# A two-helix minibinder on the surface of TnpV

The surface that this binder covers on TnpV, a protein from Gemmiger, is mostly helical, with aromatic and aliphatic side chains set among charged ones and a short loop between helices. The binder has 90 residues. All structures and binding effects described here are predicted rather than measured.

Target sequence, possibly one domain of the protein: MDSKLTAEQEKLAALIESDYALLKFGYYGQEYEFAVAERDPRLYRKMLKRPDYHQFIADKDKQYRHETSVMMAVLADMRGITPTTKQENESGWYKTMFSLKAETETFTRNSILHDVETDF

Starting binder: MSLEEIIQAIFKILDAAKAEFTKIRDEIKKSLASFRKQLAESEKKQGKDDPQSKFFRGQIAKLEFQLNNVEQELANIARKMKLLNKVLAE

Co-folded model of the target and the binder:
């Protein structure tokens, strides 16, 4: 029920995503597969040999990208980060974005590690 | 396709990403140097609260945020390459 963003949260997510345009390079699916490798190289080798390996990783990437976007938008909203606050103090806005990014990435990493534990 | 061939393909992907992010990092650093110089001139002549000074300060903050992201990606690539070598070593 609460997986859908409000219109205002969607605008904020789009603004944040435009500042992250340089990060669209297979980030989250790759984080999952390397978390498998880090946990157990033998499991990683087995995963690479799956007939559906590419689709499996693409699905993981889609899942984590969505979860990260939702968390980022929710946290930004809770902290009062808006287009108006950006206009008022753009420098401070980006410093807050740095903290938000670190927090959101920790959330996503924990989600990935949980899935690695349960998927194997 | 053999396991080693799959892993070599992943190395090639990481190497390409490293080259792309390195290029982007260097471009950001060049832009930062230019904007920092323009900010210093603007603040000296027009003050820190002038709209032009605020514009340059905002652009610098944006580029610093983007630079941090790119540097994190480069560090992540290096870590992943080490993990792949570990997988190959068995």

The binder's second helix supplies most of the starting contacts, while its first helix adds hydrophobic packing around target Phe34 and Leu48. Each trial changes binder residues in the working design, the best so far, and is compared with it.

## Trial 1: alanine in place of Phe65, glutamate in place of Arg79

These second-helix changes are expected to hurt badly. Phe65 lies against target Tyr94, Met97, Phe98 and Lys101, and Arg79 pairs with target Glu31. The variant cannot be placed reliably, so its contacts are unknown. Removing the ring and reversing the charge could both contribute.

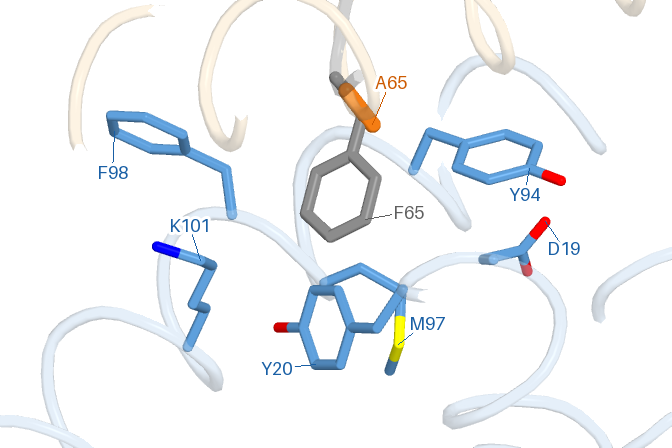
Alanine in place of Phe65, laid onto the earlier pose near target Tyr94, Met97 and Phe98, with the old side chain gray, the new one orange and target residues blue. Each close-up shows one of several predicted models, with close polar atoms joined by dashes; the text counts only contacts that most of the models share.

## Trial 2: histidine in place of Glu73, lysine in place of Val87

The modelled interaction gets much weaker. Near the end of the second helix, Val87 rests on target Pro41, Tyr44 and Arg45, whereas lysine only grazes target Glu38. Mid-helix, histidine keeps target Tyr27 but trades Leu23 for Tyr20. The binder shifts, perhaps because a long positive side chain fits poorly beside the target's arginine.

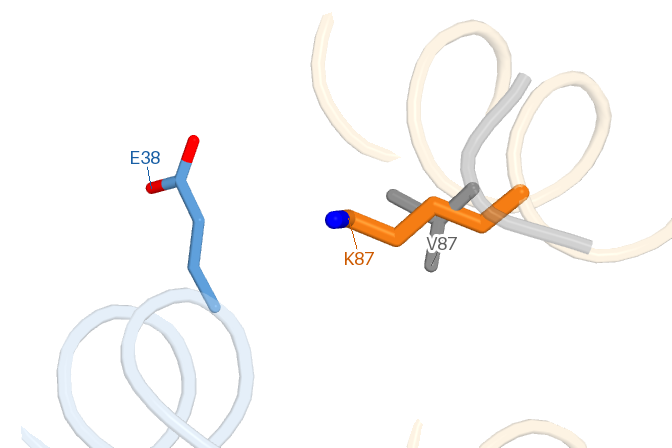
Lysine in place of Val87 near target Glu38, with the old binder laid onto the new pose.

## Trial 3: glutamate in place of Gln72, leucine in place of Glu73

This variant is expected to be a stronger binder and becomes the working design. Glutamate turns a hydrogen bond with target Lys101 into a salt bridge and also lies against target Tyr27. Leucine keeps position 73's contact with that ring. Charge pairing and nonpolar packing are both plausible sources of the gain.

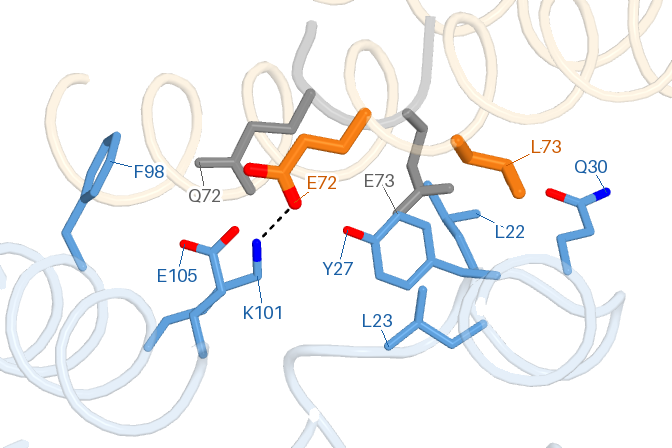
Glutamate in place of Gln72 and leucine in place of Glu73, with target Leu23, Tyr27 and Lys101.

## Trial 4: glycine in place of Asn76, valine in place of Leu83

The design ranks about level, and neither change is kept. Both shorten the second helix's reach: glycine gives up packing around target Tyr27 and a hydrogen bond to target Glu31, while valine retains target Phe34 and Tyr44 but not Ala37. New hydrogen bonds from binder Asn68 and Ile77 may compensate.

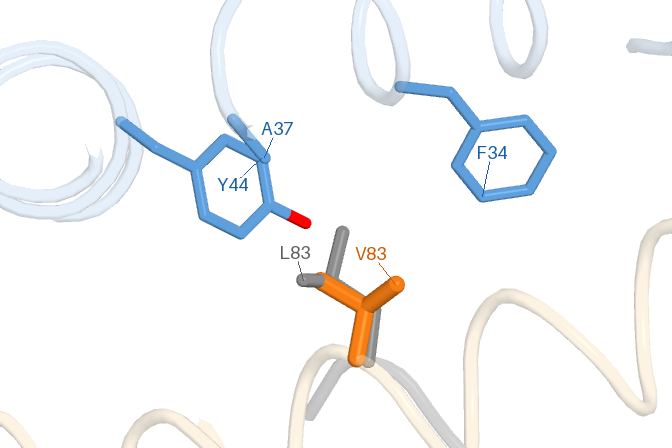
Valine in place of Leu83, with target Phe34, Ala37 and Tyr44.

## Trial 5: leucine in place of Ile10, valine in place of Ile77

Predicted binding holds steady. On the first helix, leucine meets target Tyr53 as isoleucine does; on the second, either residue only brushes target Gln30. These conservative changes preserve the local chemistry.

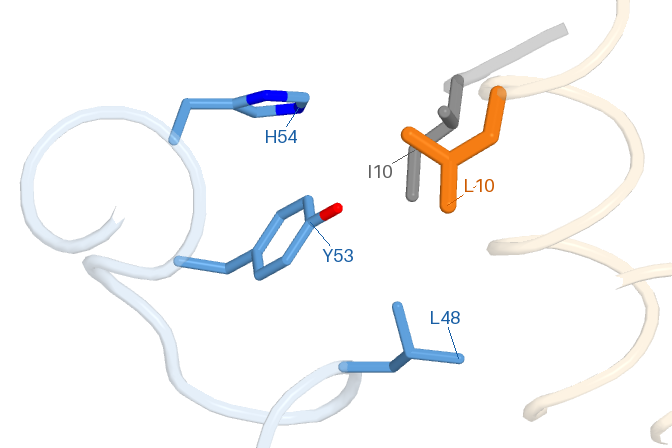
Leucine in place of Ile10, with target Leu48, Tyr53 and His54.

## Trial 6: valine in place of Lys80, phenylalanine in place of Val87

The variant ranks far lower. Lys80, on the second helix, lays its chain against target Phe34 while its amine forms a salt bridge with target Glu33 and a hydrogen bond to Tyr53. Valine is short and nonpolar, and reaches only target Gln30. Phenylalanine keeps Val87's partners, so the lysine is the more visible loss, although the added bulk may also matter.

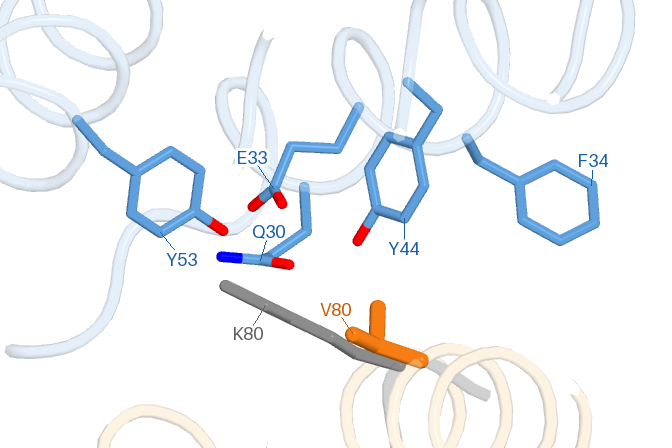
Valine in place of Lys80, with target Gln30, Glu33, Phe34 and Tyr53.

## Trial 7: aspartate in place of Ile6, methionine in place of Lys80

This pair is expected to hurt. Methionine preserves packing on target Glu33 and Phe34 but cannot reproduce lysine's polar bonds, suggesting that length alone is insufficient. Aspartate also loses the first-helix contact between Ile6 and target Lys49, which clouds the attribution.

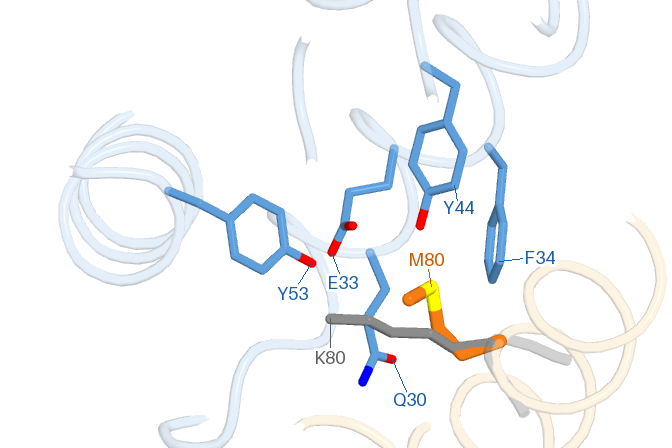
Methionine in place of Lys80, with target Glu33, Phe34 and Tyr53.

## Trial 8: methionine in place of Ala61, lysine in place of Leu84

A weaker binder is expected. Early in the second helix, methionine extends alanine's contact with target Ser91 to target Glu90 and Tyr94. Farther along, lysine abandons leucine's hydrophobic seat on target Tyr44 and Leu48. The binder moves, and either change could be responsible.

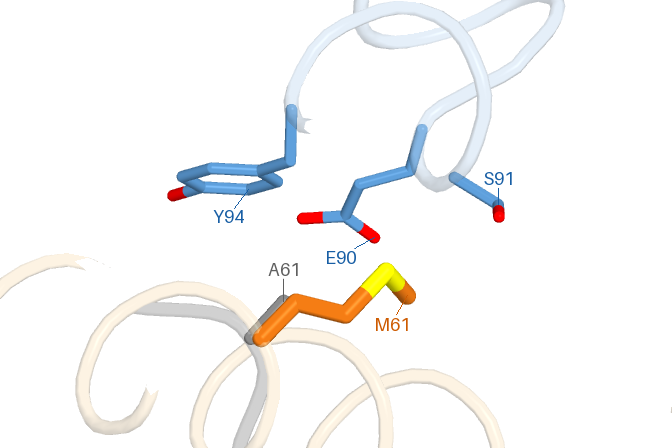
Methionine in place of Ala61 near target Glu90, Ser91 and Tyr94, with the old binder laid onto the new pose.

## Trial 9: histidine in place of Gly58, aspartate in place of Gln59

The modelled interaction is essentially unchanged. Both original residues skim the target from the early part of the second helix. Histidine gains a hydrogen bond to target Glu90, while aspartate has no lasting partner. A bond at this edge may be worth little more than the bonds to water it replaces.

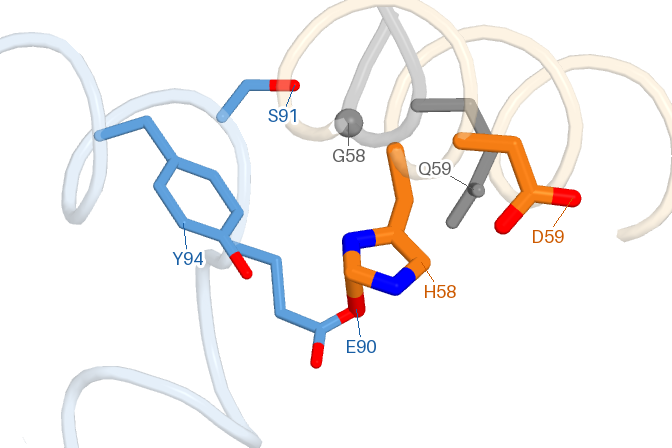
Histidine in place of Gly58 and aspartate in place of Gln59, near target Glu90.

## Trial 10: asparagine in place of Arg57, tyrosine in place of Glu72

The ranking barely moves. Position 57 stays marginal beside target Ser91. Tyrosine forfeits the salt bridge but lies against target Tyr27 and Lys101, suggesting that aromatic packing can substitute for charge pairing at position 72.

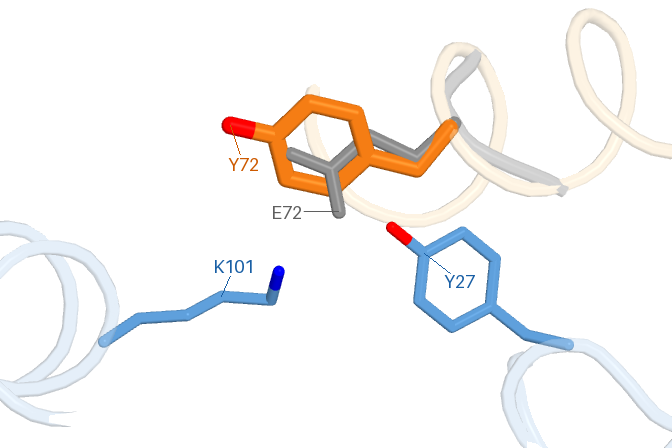
Tyrosine in place of Glu72, with target Tyr27 and Lys101.

## Trial 11: alanine in place of Ile13, glutamate in place of Leu84

These changes are expected neither to help nor to hurt. Ile13, on the first helix, has only a glancing contact with target His54 to lose. Glutamate gives up target Leu48 but packs against and hydrogen-bonds to target Tyr44. Unlike lysine at position 84, it retains that ring, which may explain the tolerance.

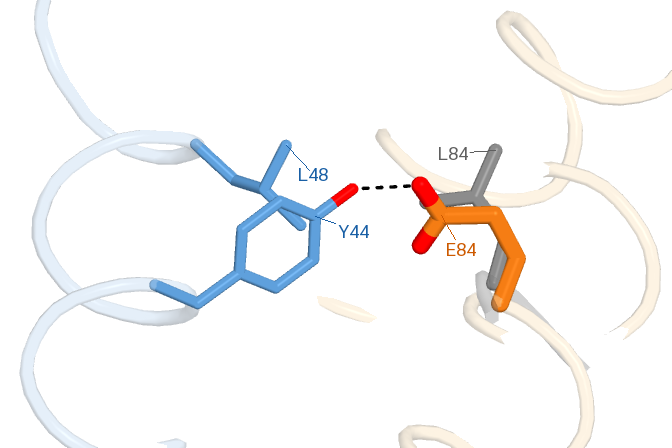
Glutamate in place of Leu84, with target Tyr44 and Leu48.

## Trial 12: tyrosine in place of Ile6, arginine in place of Gln59

The variant ranks alongside the working design. Tyrosine takes over isoleucine's packing on target Lys49. Arginine adds a salt bridge to target Glu90, another peripheral bond without an evident return.

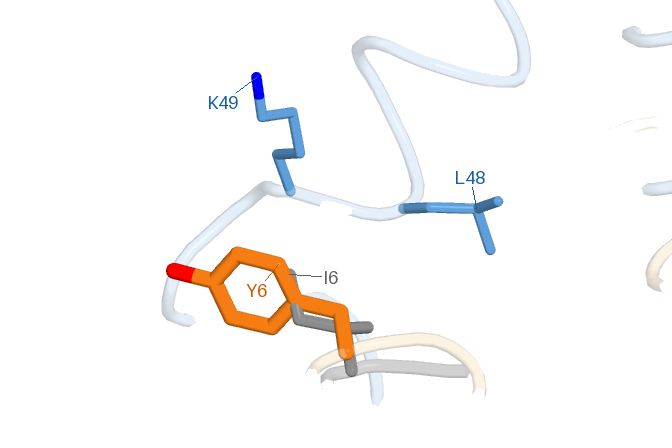
Tyrosine in place of Ile6, with target Leu48 and Lys49.

## Trial 13: serine in place of Gly58, proline in place of Lys62

Predicted binding stays about the same. Serine remains at the fringe near target Glu90 and Ser91, and proline keeps lysine's contact with target Tyr94. Proline often disturbs helices, yet the pair is tolerated, implying that position 62 needs no positive charge.

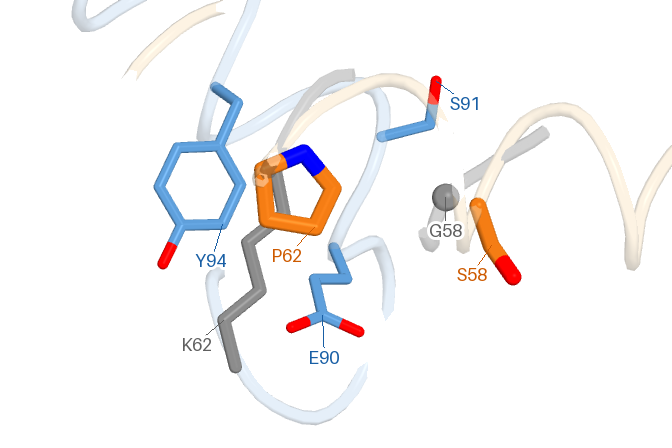
Serine in place of Gly58 and proline in place of Lys62, with target Glu90, Ser91 and Tyr94.

## Trial 14: phenylalanine in place of Leu3, valine in place of Leu83

Here the modelled interaction gets weaker. At the start of the first helix, phenylalanine keeps target Arg45 and Leu48 but loses Lys49. The binder shifts, and valine trades target Ala37 and Tyr44 for Glu38. Because the same valine is tolerated in trial 4, suspicion falls on the bulky ring or the combination.

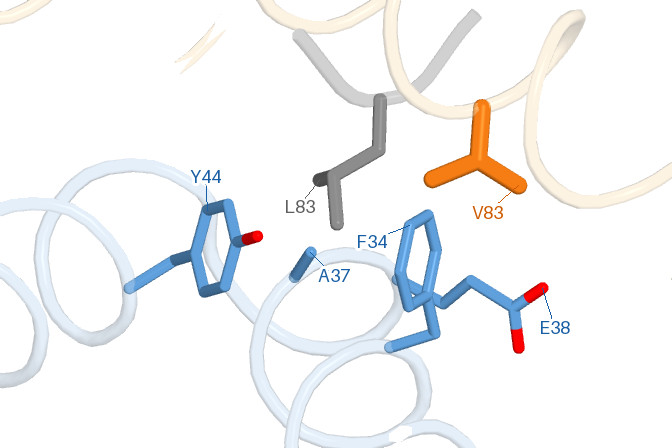
Valine in place of Leu83, with target Phe34, Ala37, Glu38 and Tyr44.

## Trial 15: serine in place of Asn68, asparagine in place of Leu73

These changes are expected to help, and both enter the working design. Where leucine rests on target Tyr27, asparagine hydrogen-bonds to the backbone of target Leu23 and Phe25, at the entry to the loop. A compact amide suits such backbone groups. Serine, also on the second helix, keeps target Phe98 and adds a hydrogen bond to Lys101. Asn68 makes that bond without a gain in trials 4 and 12, hinting that position 73 matters more.

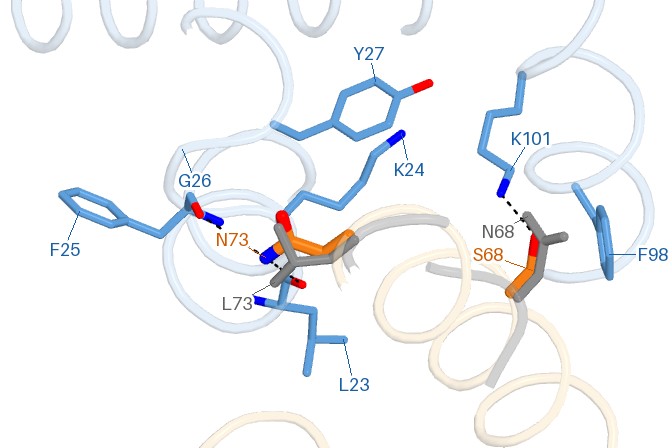
Serine in place of Asn68 and asparagine in place of Leu73, with target Leu23, Phe25, Phe98 and Lys101.

## Trial 16: alanine in place of Phe65, lysine in place of Asn73

The design ranks lower. Of phenylalanine's broad patch, now including target Met72, alanine retains only Phe98. Lysine loses the backbone bonds and instead reaches target Leu22, Tyr27 and Glu105. The binder moves, and the new salt bridge to that glutamate apparently cannot offset the combined losses.

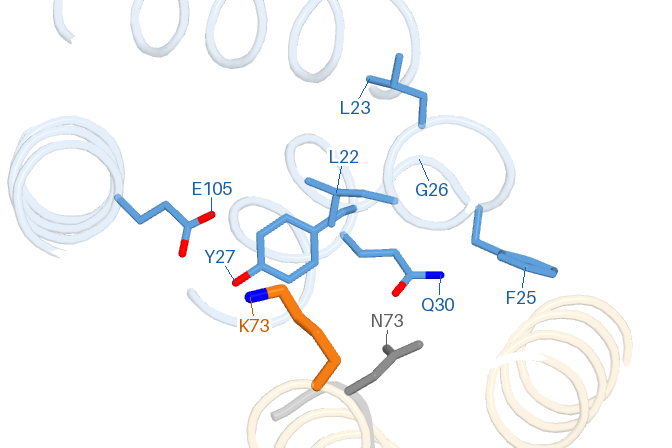
Lysine in place of Asn73, with target Leu22, Tyr27 and Glu105.

## Trial 17: aspartate in place of Lys62, histidine in place of Asn73

A much weaker binder is expected. Aspartate leaves target Tyr94 and brings negative charge close to target Glu90. Histidine still touches target Lys24 but lacks asparagine's backbone bonds. Repulsion and lost hydrogen bonding probably act together.

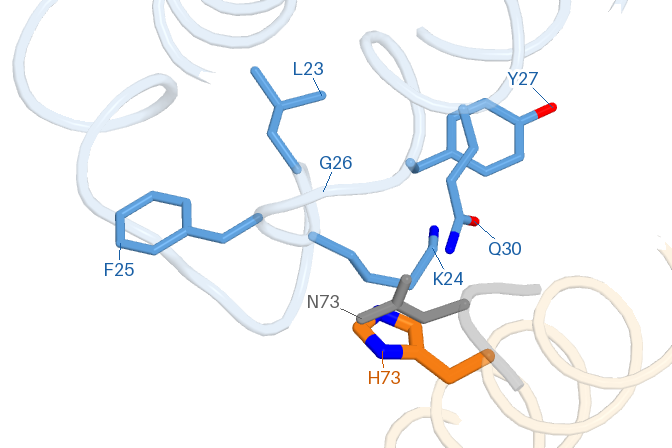
Histidine in place of Asn73, with target Leu23, Lys24 and Phe25.

## Trial 18: leucine in place of Ile13, phenylalanine in place of Lys80

The modelled interaction weakens sharply. Leucine gains a contact with target Phe25. Phenylalanine covers target Gln30, Glu33 and Phe34 as lysine does, but without the salt bridge or hydrogen bond, and binder Leu84 loses its packing. The missing amine is the likely common factor among the variants at position 80, though none isolates it.

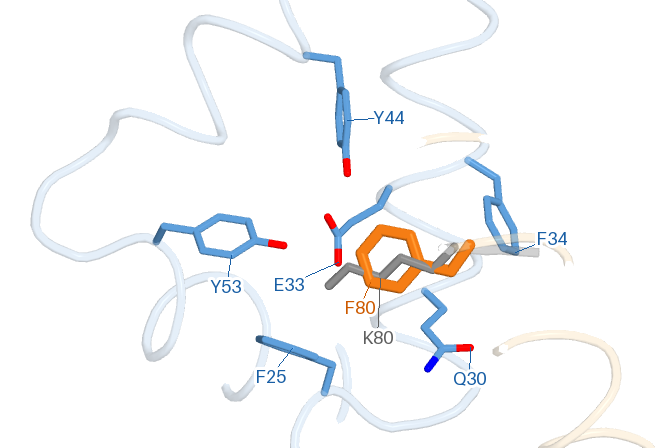
Phenylalanine in place of Lys80, with target Gln30, Glu33, Phe34 and Tyr53.

## What the predictions favor on this surface

The best design comes from trial 15, with serine in place of Asn68, glutamate in place of Gln72 and asparagine in place of Glu73. It ranks far higher than the starting binder, and its interface is predicted with confidence.

Final binder: MSLEEIIQAIFKILDAAKAEFTKIRDEIKKSLASFRKQLAESEKKQGKDDPQSKFFRGQIAKLEFQLSNVEENLANIARKMKLLNKVLAE

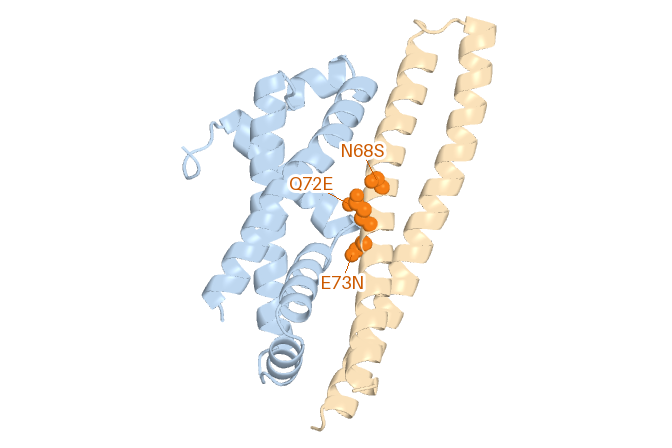
The final complex, with the target pale blue, the binder pale orange and side chains that differ from the start as orange spheres.

Because changes are tested in pairs, individual preferences remain inferences. The predictions favor a large aromatic at binder position 65, against target Tyr94, Met97 and Phe98, and lysine at 80, reaching target Glu33 and Tyr53. Between them, they favor asparagine at 73 for the target backbone, serine at 68 near target Lys101, and glutamate or tyrosine at 72.

Around target Tyr44, Arg45 and Leu48, modest aliphatic side chains at binder positions 3, 83, 84 and 87 are favored, although 84 also accepts glutamate. Extra bonds to target Glu90 bring no evident benefit. The predictions argue against shrinking binder Phe65, making position 80 nonpolar, adding bulk at 3, 61 or 87, and placing aspartate at 6 or 62, histidine or lysine at 73, or lysine at 84.